# Mutational analysis of a minibinder against a Roseibacillus thioesterase

The target is a thioesterase from Roseibacillus.

Target sequence: MAWSYRRQVTFPETDASGRVHFTSVLKWAEEAEHQFLAEKGIAVLTPEGGWPRVGVQCDYRLPFAFGDEFEVELVLAQMGRKSLRWSFRILNVSSDVAAEGEMTTVFVEQGEATEIPQAVRALLDE

Starting minibinder sequence: VSERLSPRIRWLLLEQLYERVQALRDEDGRPFFFQRVEERGDEITARVRSERGREATVTARLN

Folding the sequences together gives this model.
């Protein structure tokens, strides 16, 4: 089930050459995940926890520049006992896949990785 | 003890990778571009390529 997040590249996301910094691309995938959770009514951050990222892999195929539009297609690829594995593709205005990869987040509560509560699992399955 | 990187250390390693790659030049003086980034355990590895097709691997790790 693909979910989509869109915006434009902002100036701080680029270096002096006008090319997008590679970490900005990773942040776009994170923004998409946070928006997905928010739309499901799942808190992204609490005083005691959240969904820290513990792994990432990204292939970079085509560049972005300031003012370019991008679209992140996000899929929850696997729901583990304590973790979520996400797949993402980042499309340019021509709908080419300019970047793609995976990221893993872990449910943390009280400073420790814990089992994802059933209520949260139900929201993720909608 | 966890094998995963803390969020703060992770961003420090990503910044290290960026700076090291920005300093790389091929034999013609051309810059390198990120092709793939992967976090594995306590290190982050980047595969990079210049426009002339030269490849390099750069790894940043805790310590």

All structures and outcomes described here come from computational prediction, and no affinity has been measured.

## Trial 1: W11R + Q35E

The starting design is the first reference. Its Trp11, in the first helix, rests against target Thr23 and Lys27, while Gln35, in the first strand, shares a backbone hydrogen bond with target Tyr60. The double mutant ranks far lower and has no reliable binding pose. Loss of the indole packing is a plausible cause, although the two mutations are not separated.

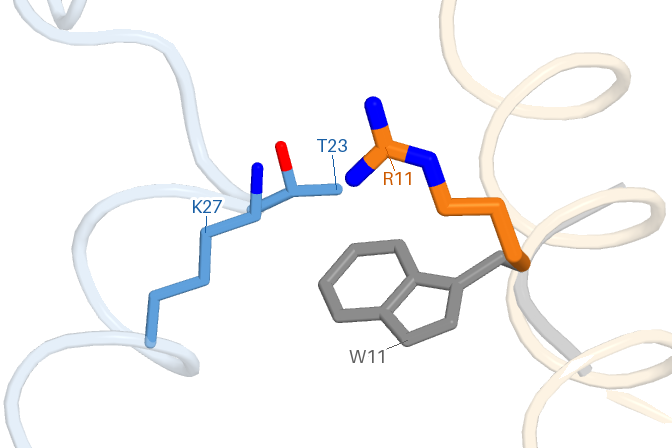
W11R overlaid on the reference pose near target Thr23 and Lys27, with the old side chain gray, the new one orange and target residues blue. In every panel, a dashed line is a polar contact in that particular model; the text follows the consensus of the predictions, so the two can differ.

## Trial 2: R36T + E39M

On the binder strand, Arg36 hydrogen-bonds to target Gln57 and forms a salt bridge with Asp59; Glu39 pairs with the backbone of target Val56. The modelled interaction gets weaker. In a shifted pose, Met39 keeps the backbone bond and lies along target Val54 to Val56, but Thr36 only grazes the surface. The lost polar contacts may outweigh the added packing.

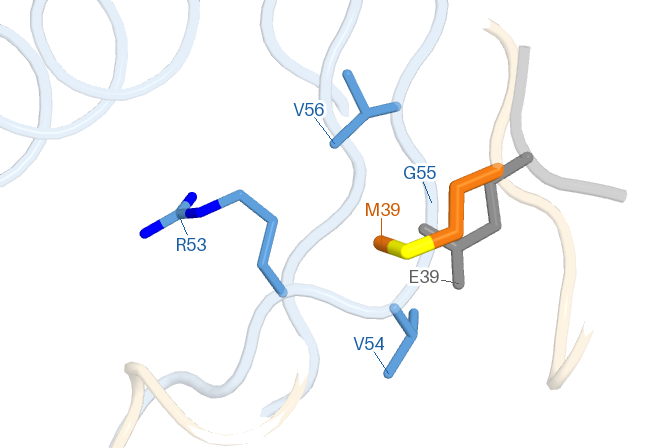
E39M beside target Arg53 to Val56.

## Trial 3: L17R + F34W

Binder Leu17, in the helix, brushes target Phe22, against which strand residue Phe34 packs. This variant comes out far behind in the prediction and cannot be placed with confidence. A charge beside the aromatic patch, a larger ring within it, or both could be responsible.

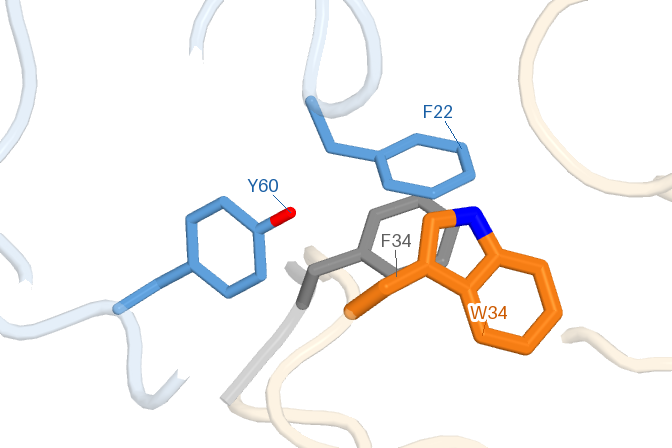
F34W overlaid on the reference pose, with target Phe22 and Tyr60.

## Trial 4: V37Y

Binder Val37 sits against target Phe22 and Tyr60, its backbone bonded to Cys58. Tyrosine is strongly disfavored by the calculation, and no dependable pose emerges. The ring is probably too large for the space beside the paired strands.

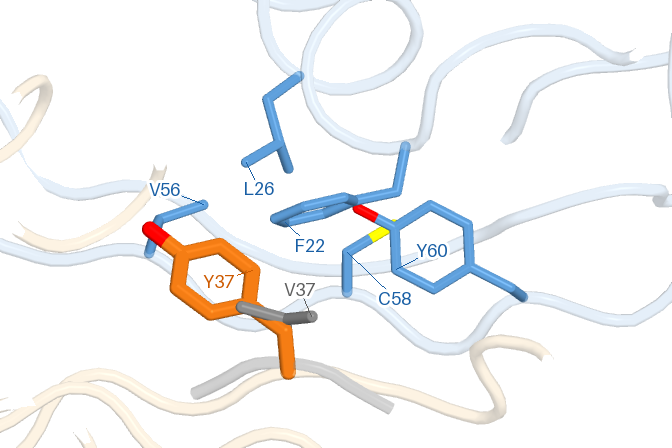
V37Y overlaid on the reference pose among target Phe22, Leu26, Cys58 and Tyr60.

## Trial 5: F34I

Here binder Phe34, which contacts target Phe22, changes alone. By the model, the mutant is much less likely to bind, and its placement is uncertain. A short, β-branched side chain may be unable to reproduce the ring's contact.

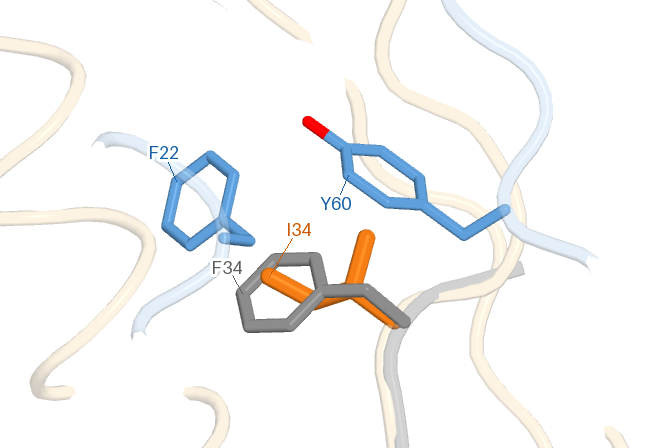
F34I overlaid on the reference pose near target Phe22 and Tyr60.

## Trial 6: L14I + F34Y

Binder Leu14 reaches from the helix to target Phe22 and Thr23, sharing Phe22 with binder Phe34. The pair ranks far lower, without a credible pose. Although both mutations are conservative, altered branching or an added hydroxyl could disturb this closely packed region.

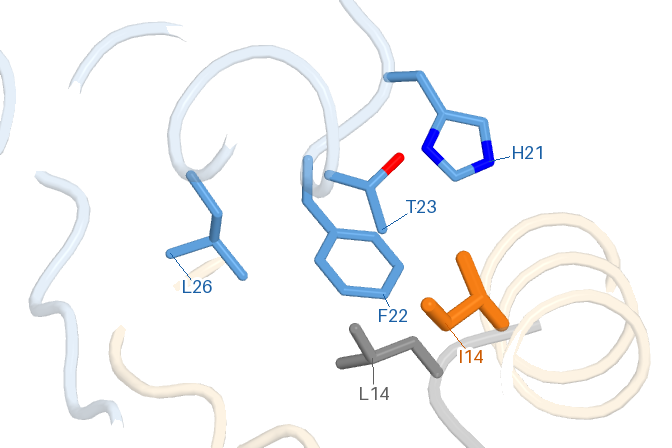
L14I with target His21, Phe22, Thr23 and Leu26.

## Trial 7: V37I

This mutation adds one carbon to binder Val37, next to target Phe22 and Tyr60. The modelled interaction becomes much weaker, leaving no well-defined complex. Together with V37Y, this suggests that the site has little room beyond valine.

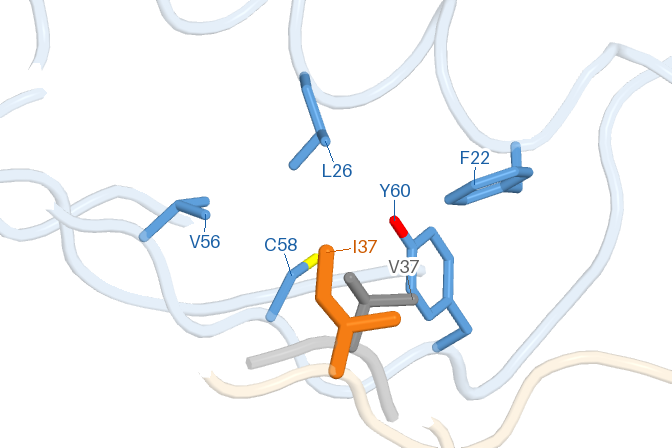
V37I among target Phe22, Leu26, Cys58 and Tyr60.

## Trial 8: Q35R

Binder Gln35 meets target Tyr60 through a backbone hydrogen bond. Arginine ranks higher, and the variant becomes the reference. The backbone bond persists, and binder Arg10 gains a hydrogen bond to the backbone of target Arg53. Arg35 itself adds no contact, so its local interactions do not explain the gain.

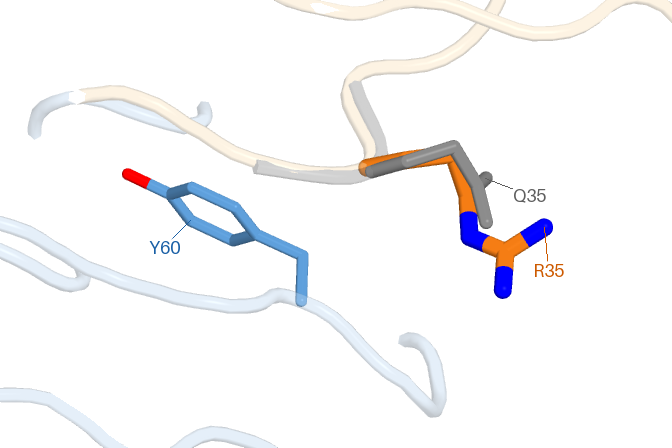
Q35R beside target Tyr60.

## Trial 9: R4I + P7W

In the binder's N-terminal loop, Arg4 touches target Val54, whereas Pro7 has no consistent partner. The ranking is essentially unchanged, and the reference is retained. Trp7 now lies against target Pro52, while Ile4 only skims Pro52 and Val108. One contact may simply replace another.

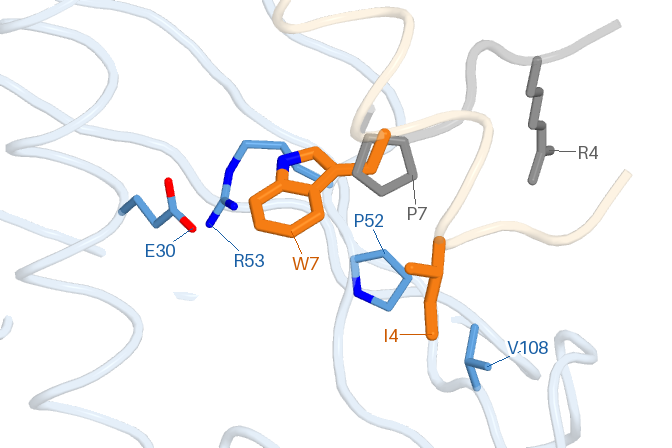
R4I + P7W near target Pro52 and Val108, with the old binder overlaid on the new pose.

## Trial 10: E39R

Binder Glu39 pairs with the backbone of target Val56. The calculation heavily disfavors arginine here. Arg39 nevertheless keeps that pairing and adds packing and a hydrogen bond at target Val54, so the contacts do not account for the result. Repulsion from nearby target Arg53 is one possibility.

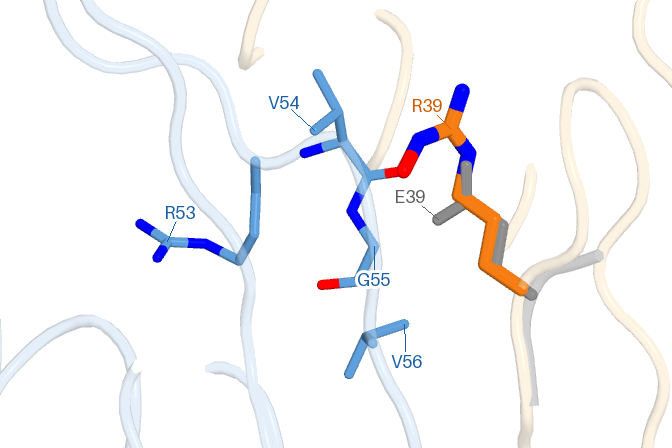
E39R alongside target Arg53 to Val56.

## Trial 11: R4L + F34L

Binder Arg4 and Phe34 contact target Val54 and Phe22, respectively. The double mutant comes out behind in the prediction. Both leucines keep those partners, and Leu34 also reaches target Tyr60, but binder Leu14, Phe33 and Glu38 lose packing against target Phe22, Arg19 and Gln57. These scattered losses may explain the decline.

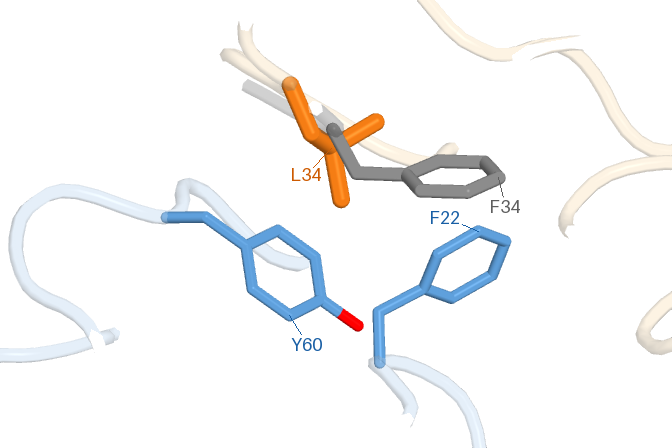
F34L with target Phe22 and Tyr60.

## Trial 12: R10E + E39Y

Binder Arg10, in the helix, bonds to the backbone of target Arg53, and Glu39 pairs with target Val56. The modelled interaction gets stronger, and both mutations join Q35R in the reference. Glu10 forms a salt bridge with Arg53, while Tyr39 keeps the pairing and covers target Gly55 and Val56. Charge complementarity and a ring lying over glycine could each contribute.

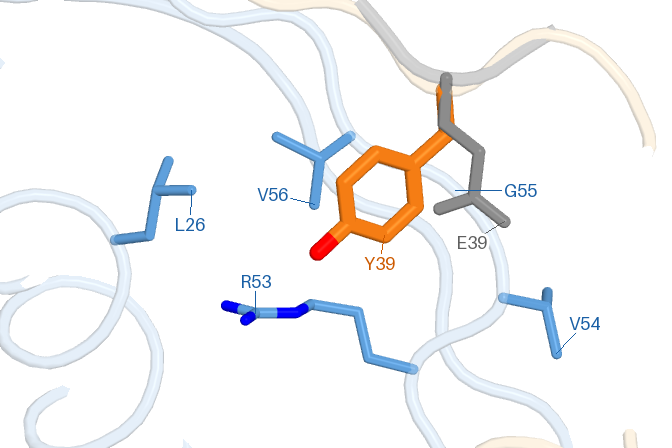
E39Y with target Leu26 and Arg53 to Val56.

## Trial 13: F34W + R36Q

Binder Phe34 adjoins target Phe22; Arg36 lies against target Gln57 and forms an ion pair with Asp59. The variant ranks far below the reference and yields no trustworthy pose. Extra bulk and the missing charge are both candidate causes.

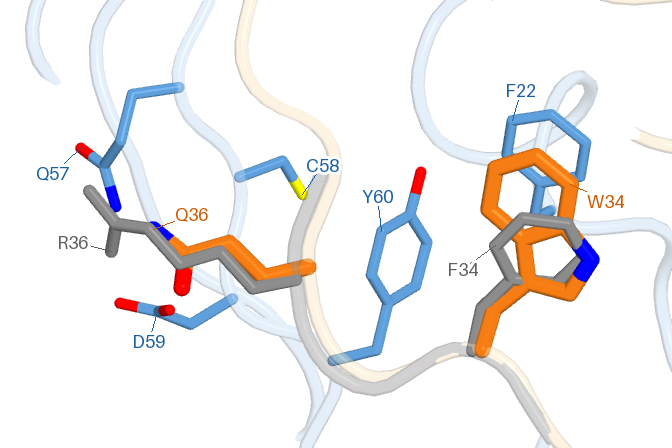
F34W + R36Q overlaid on the reference pose, with target Phe22 and Gln57 to Tyr60.

## Trial 14: E3I + L17R

Binder Glu3, in the loop, makes no persistent contact, while Leu17 now sits against target Phe22. The model finds this variant far less likely to bind and cannot position it reliably. Arg17 is shared with trial 3, which suggests, without isolating it, that charge is poorly tolerated beside Phe22.

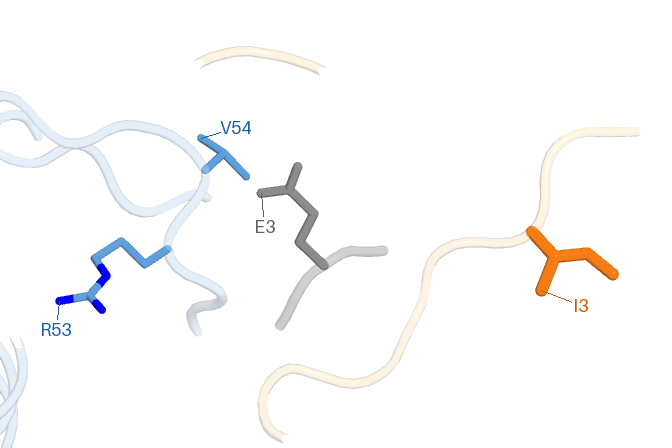
E3I overlaid on the reference pose near target Arg53 and Val54.

## Trial 15: W11F + E38V

Binder Trp11 leans on target Thr23 and Lys27, and strand residue Glu38 lightly touches target Val56 and Gln57. In the prediction, the pair falls far behind. The binder shifts, Phe11 holds no stable contact, and Val38 remains peripheral. The smaller ring probably lacks the indole's reach, though Val38 may also matter.

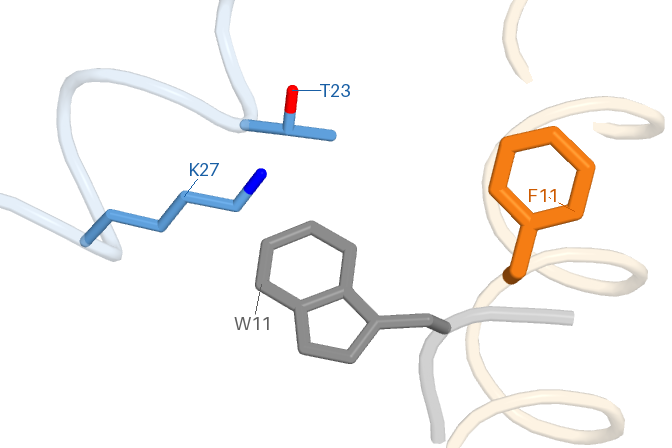
W11F with target Thr23 and Lys27.

## Trial 16: F34W

Binder Phe34, against target Phe22, becomes tryptophan with no accompanying mutation. The mutant ranks much lower. Trp34 still meets Phe22, but the pose moves: binder Trp11 and Tyr39 pick up target Glu30 and Val54, while Leu14 leaves target Thr23. The larger ring appears to impose a less suitable fit in this background.

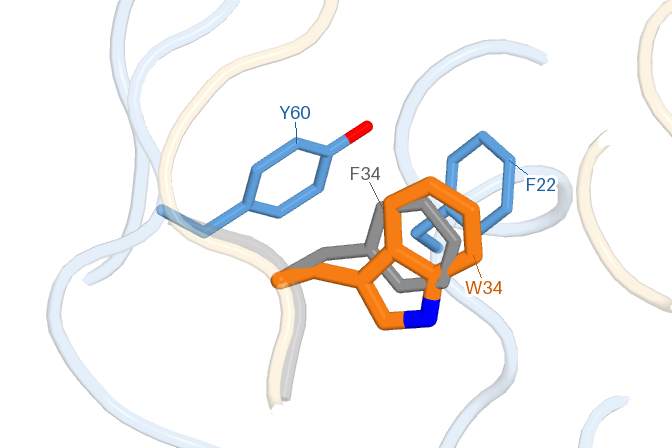
F34W beside target Phe22 and Tyr60.

## Trial 17: L17P + E38A

Binder Leu17 contacts target Phe22, whereas Glu38 scarcely reaches target Val56 and Gln57. The combination is sharply disfavored by the calculation, with no convincing pose. Proline lacks an amide hydrogen and may distort the helix, although its effect is not separated from that of Ala38.

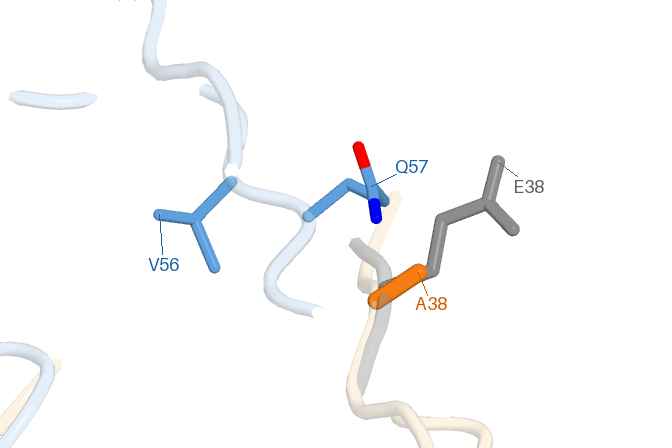
E38A near target Val56 and Gln57.

## Trial 18: R36Q

Binder Arg36 lies along target Gln57 and pairs its charge with Asp59. With glutamine, the modelled interaction gets far weaker and the pose is unresolved. This single mutation points to the salt bridge as important, consistent with the earlier Thr36 and Gln36 variants.

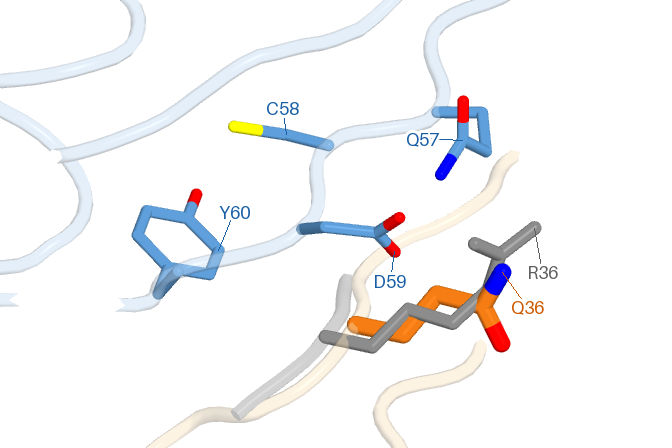
R36Q opposite target Gln57 to Tyr60.

## Trial 19: E10Y + F34W

Binder Glu10 forms the salt bridge with target Arg53, and Phe34 contacts target Phe22. The pair comes out ahead in the prediction and becomes the reference. In a shifted pose, Tyr10 packs against target Arg53 and Val56, and Trp34 spans target Phe22 and Tyr60. Binder Leu5 reaches target Ala113, while Trp11 and Tyr18 gain hydrogen bonds to target Glu30 and His21. In exchange, binder Leu14 and Tyr18 leave Phe22, and Tyr18 loses its bond to target Asp15.

Only E10Y distinguishes this variant from that of trial 16, so Tyr10 plausibly supports a pose that accommodates the indole. Its effect without Trp34 is untested.

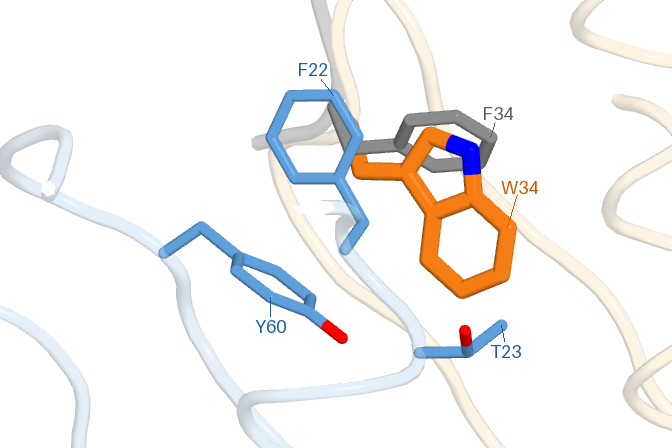
F34W with target Phe22, Thr23 and Tyr60.

## Final design and predicted preferences

The best design is that of trial 19, which carries R10Y + F34W + Q35R + E39Y relative to the start. It ranks far higher than the starting design, and its interface is predicted with confidence.

Final sequence: VSERLSPRIYWLLLEQLYERVQALRDEDGRPFFWRRVEYRGDEITARVRSERGREATVTARLN

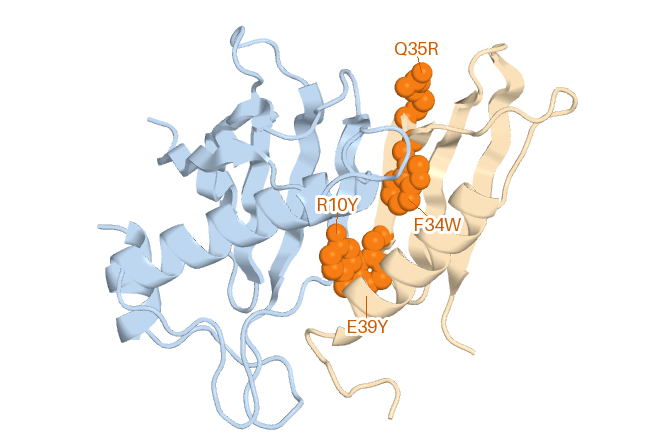
The final complex, with the target pale blue, the binder pale orange and side chains that differ from the start as orange spheres.

The predictions favor a binder strand whose positions 35, 37 and 39 pair with the backbone of target Tyr60, Cys58 and Val56. Along it, they prefer arginine at 35, arginine at 36 opposite target Asp59, and a compact valine at 37. Tyrosine at 39 is favored as part of a double mutation. Binder position 34 suits an aromatic ring against target Phe22: phenylalanine, or tryptophan when Tyr10 is present.

On the binder helix, the favored arrangement places Tyr10 against target Arg53, Trp11 against Lys27 and Glu30, Leu14 against Thr23 and Leu26, and Tyr18 against His21. The calculations argue against enlarging binder Val37, neutralizing Arg36, or introducing isoleucine at 34 or arginine at 39. On the evidence of paired mutations only, they also disfavor replacing Trp11 or placing arginine or proline at 17.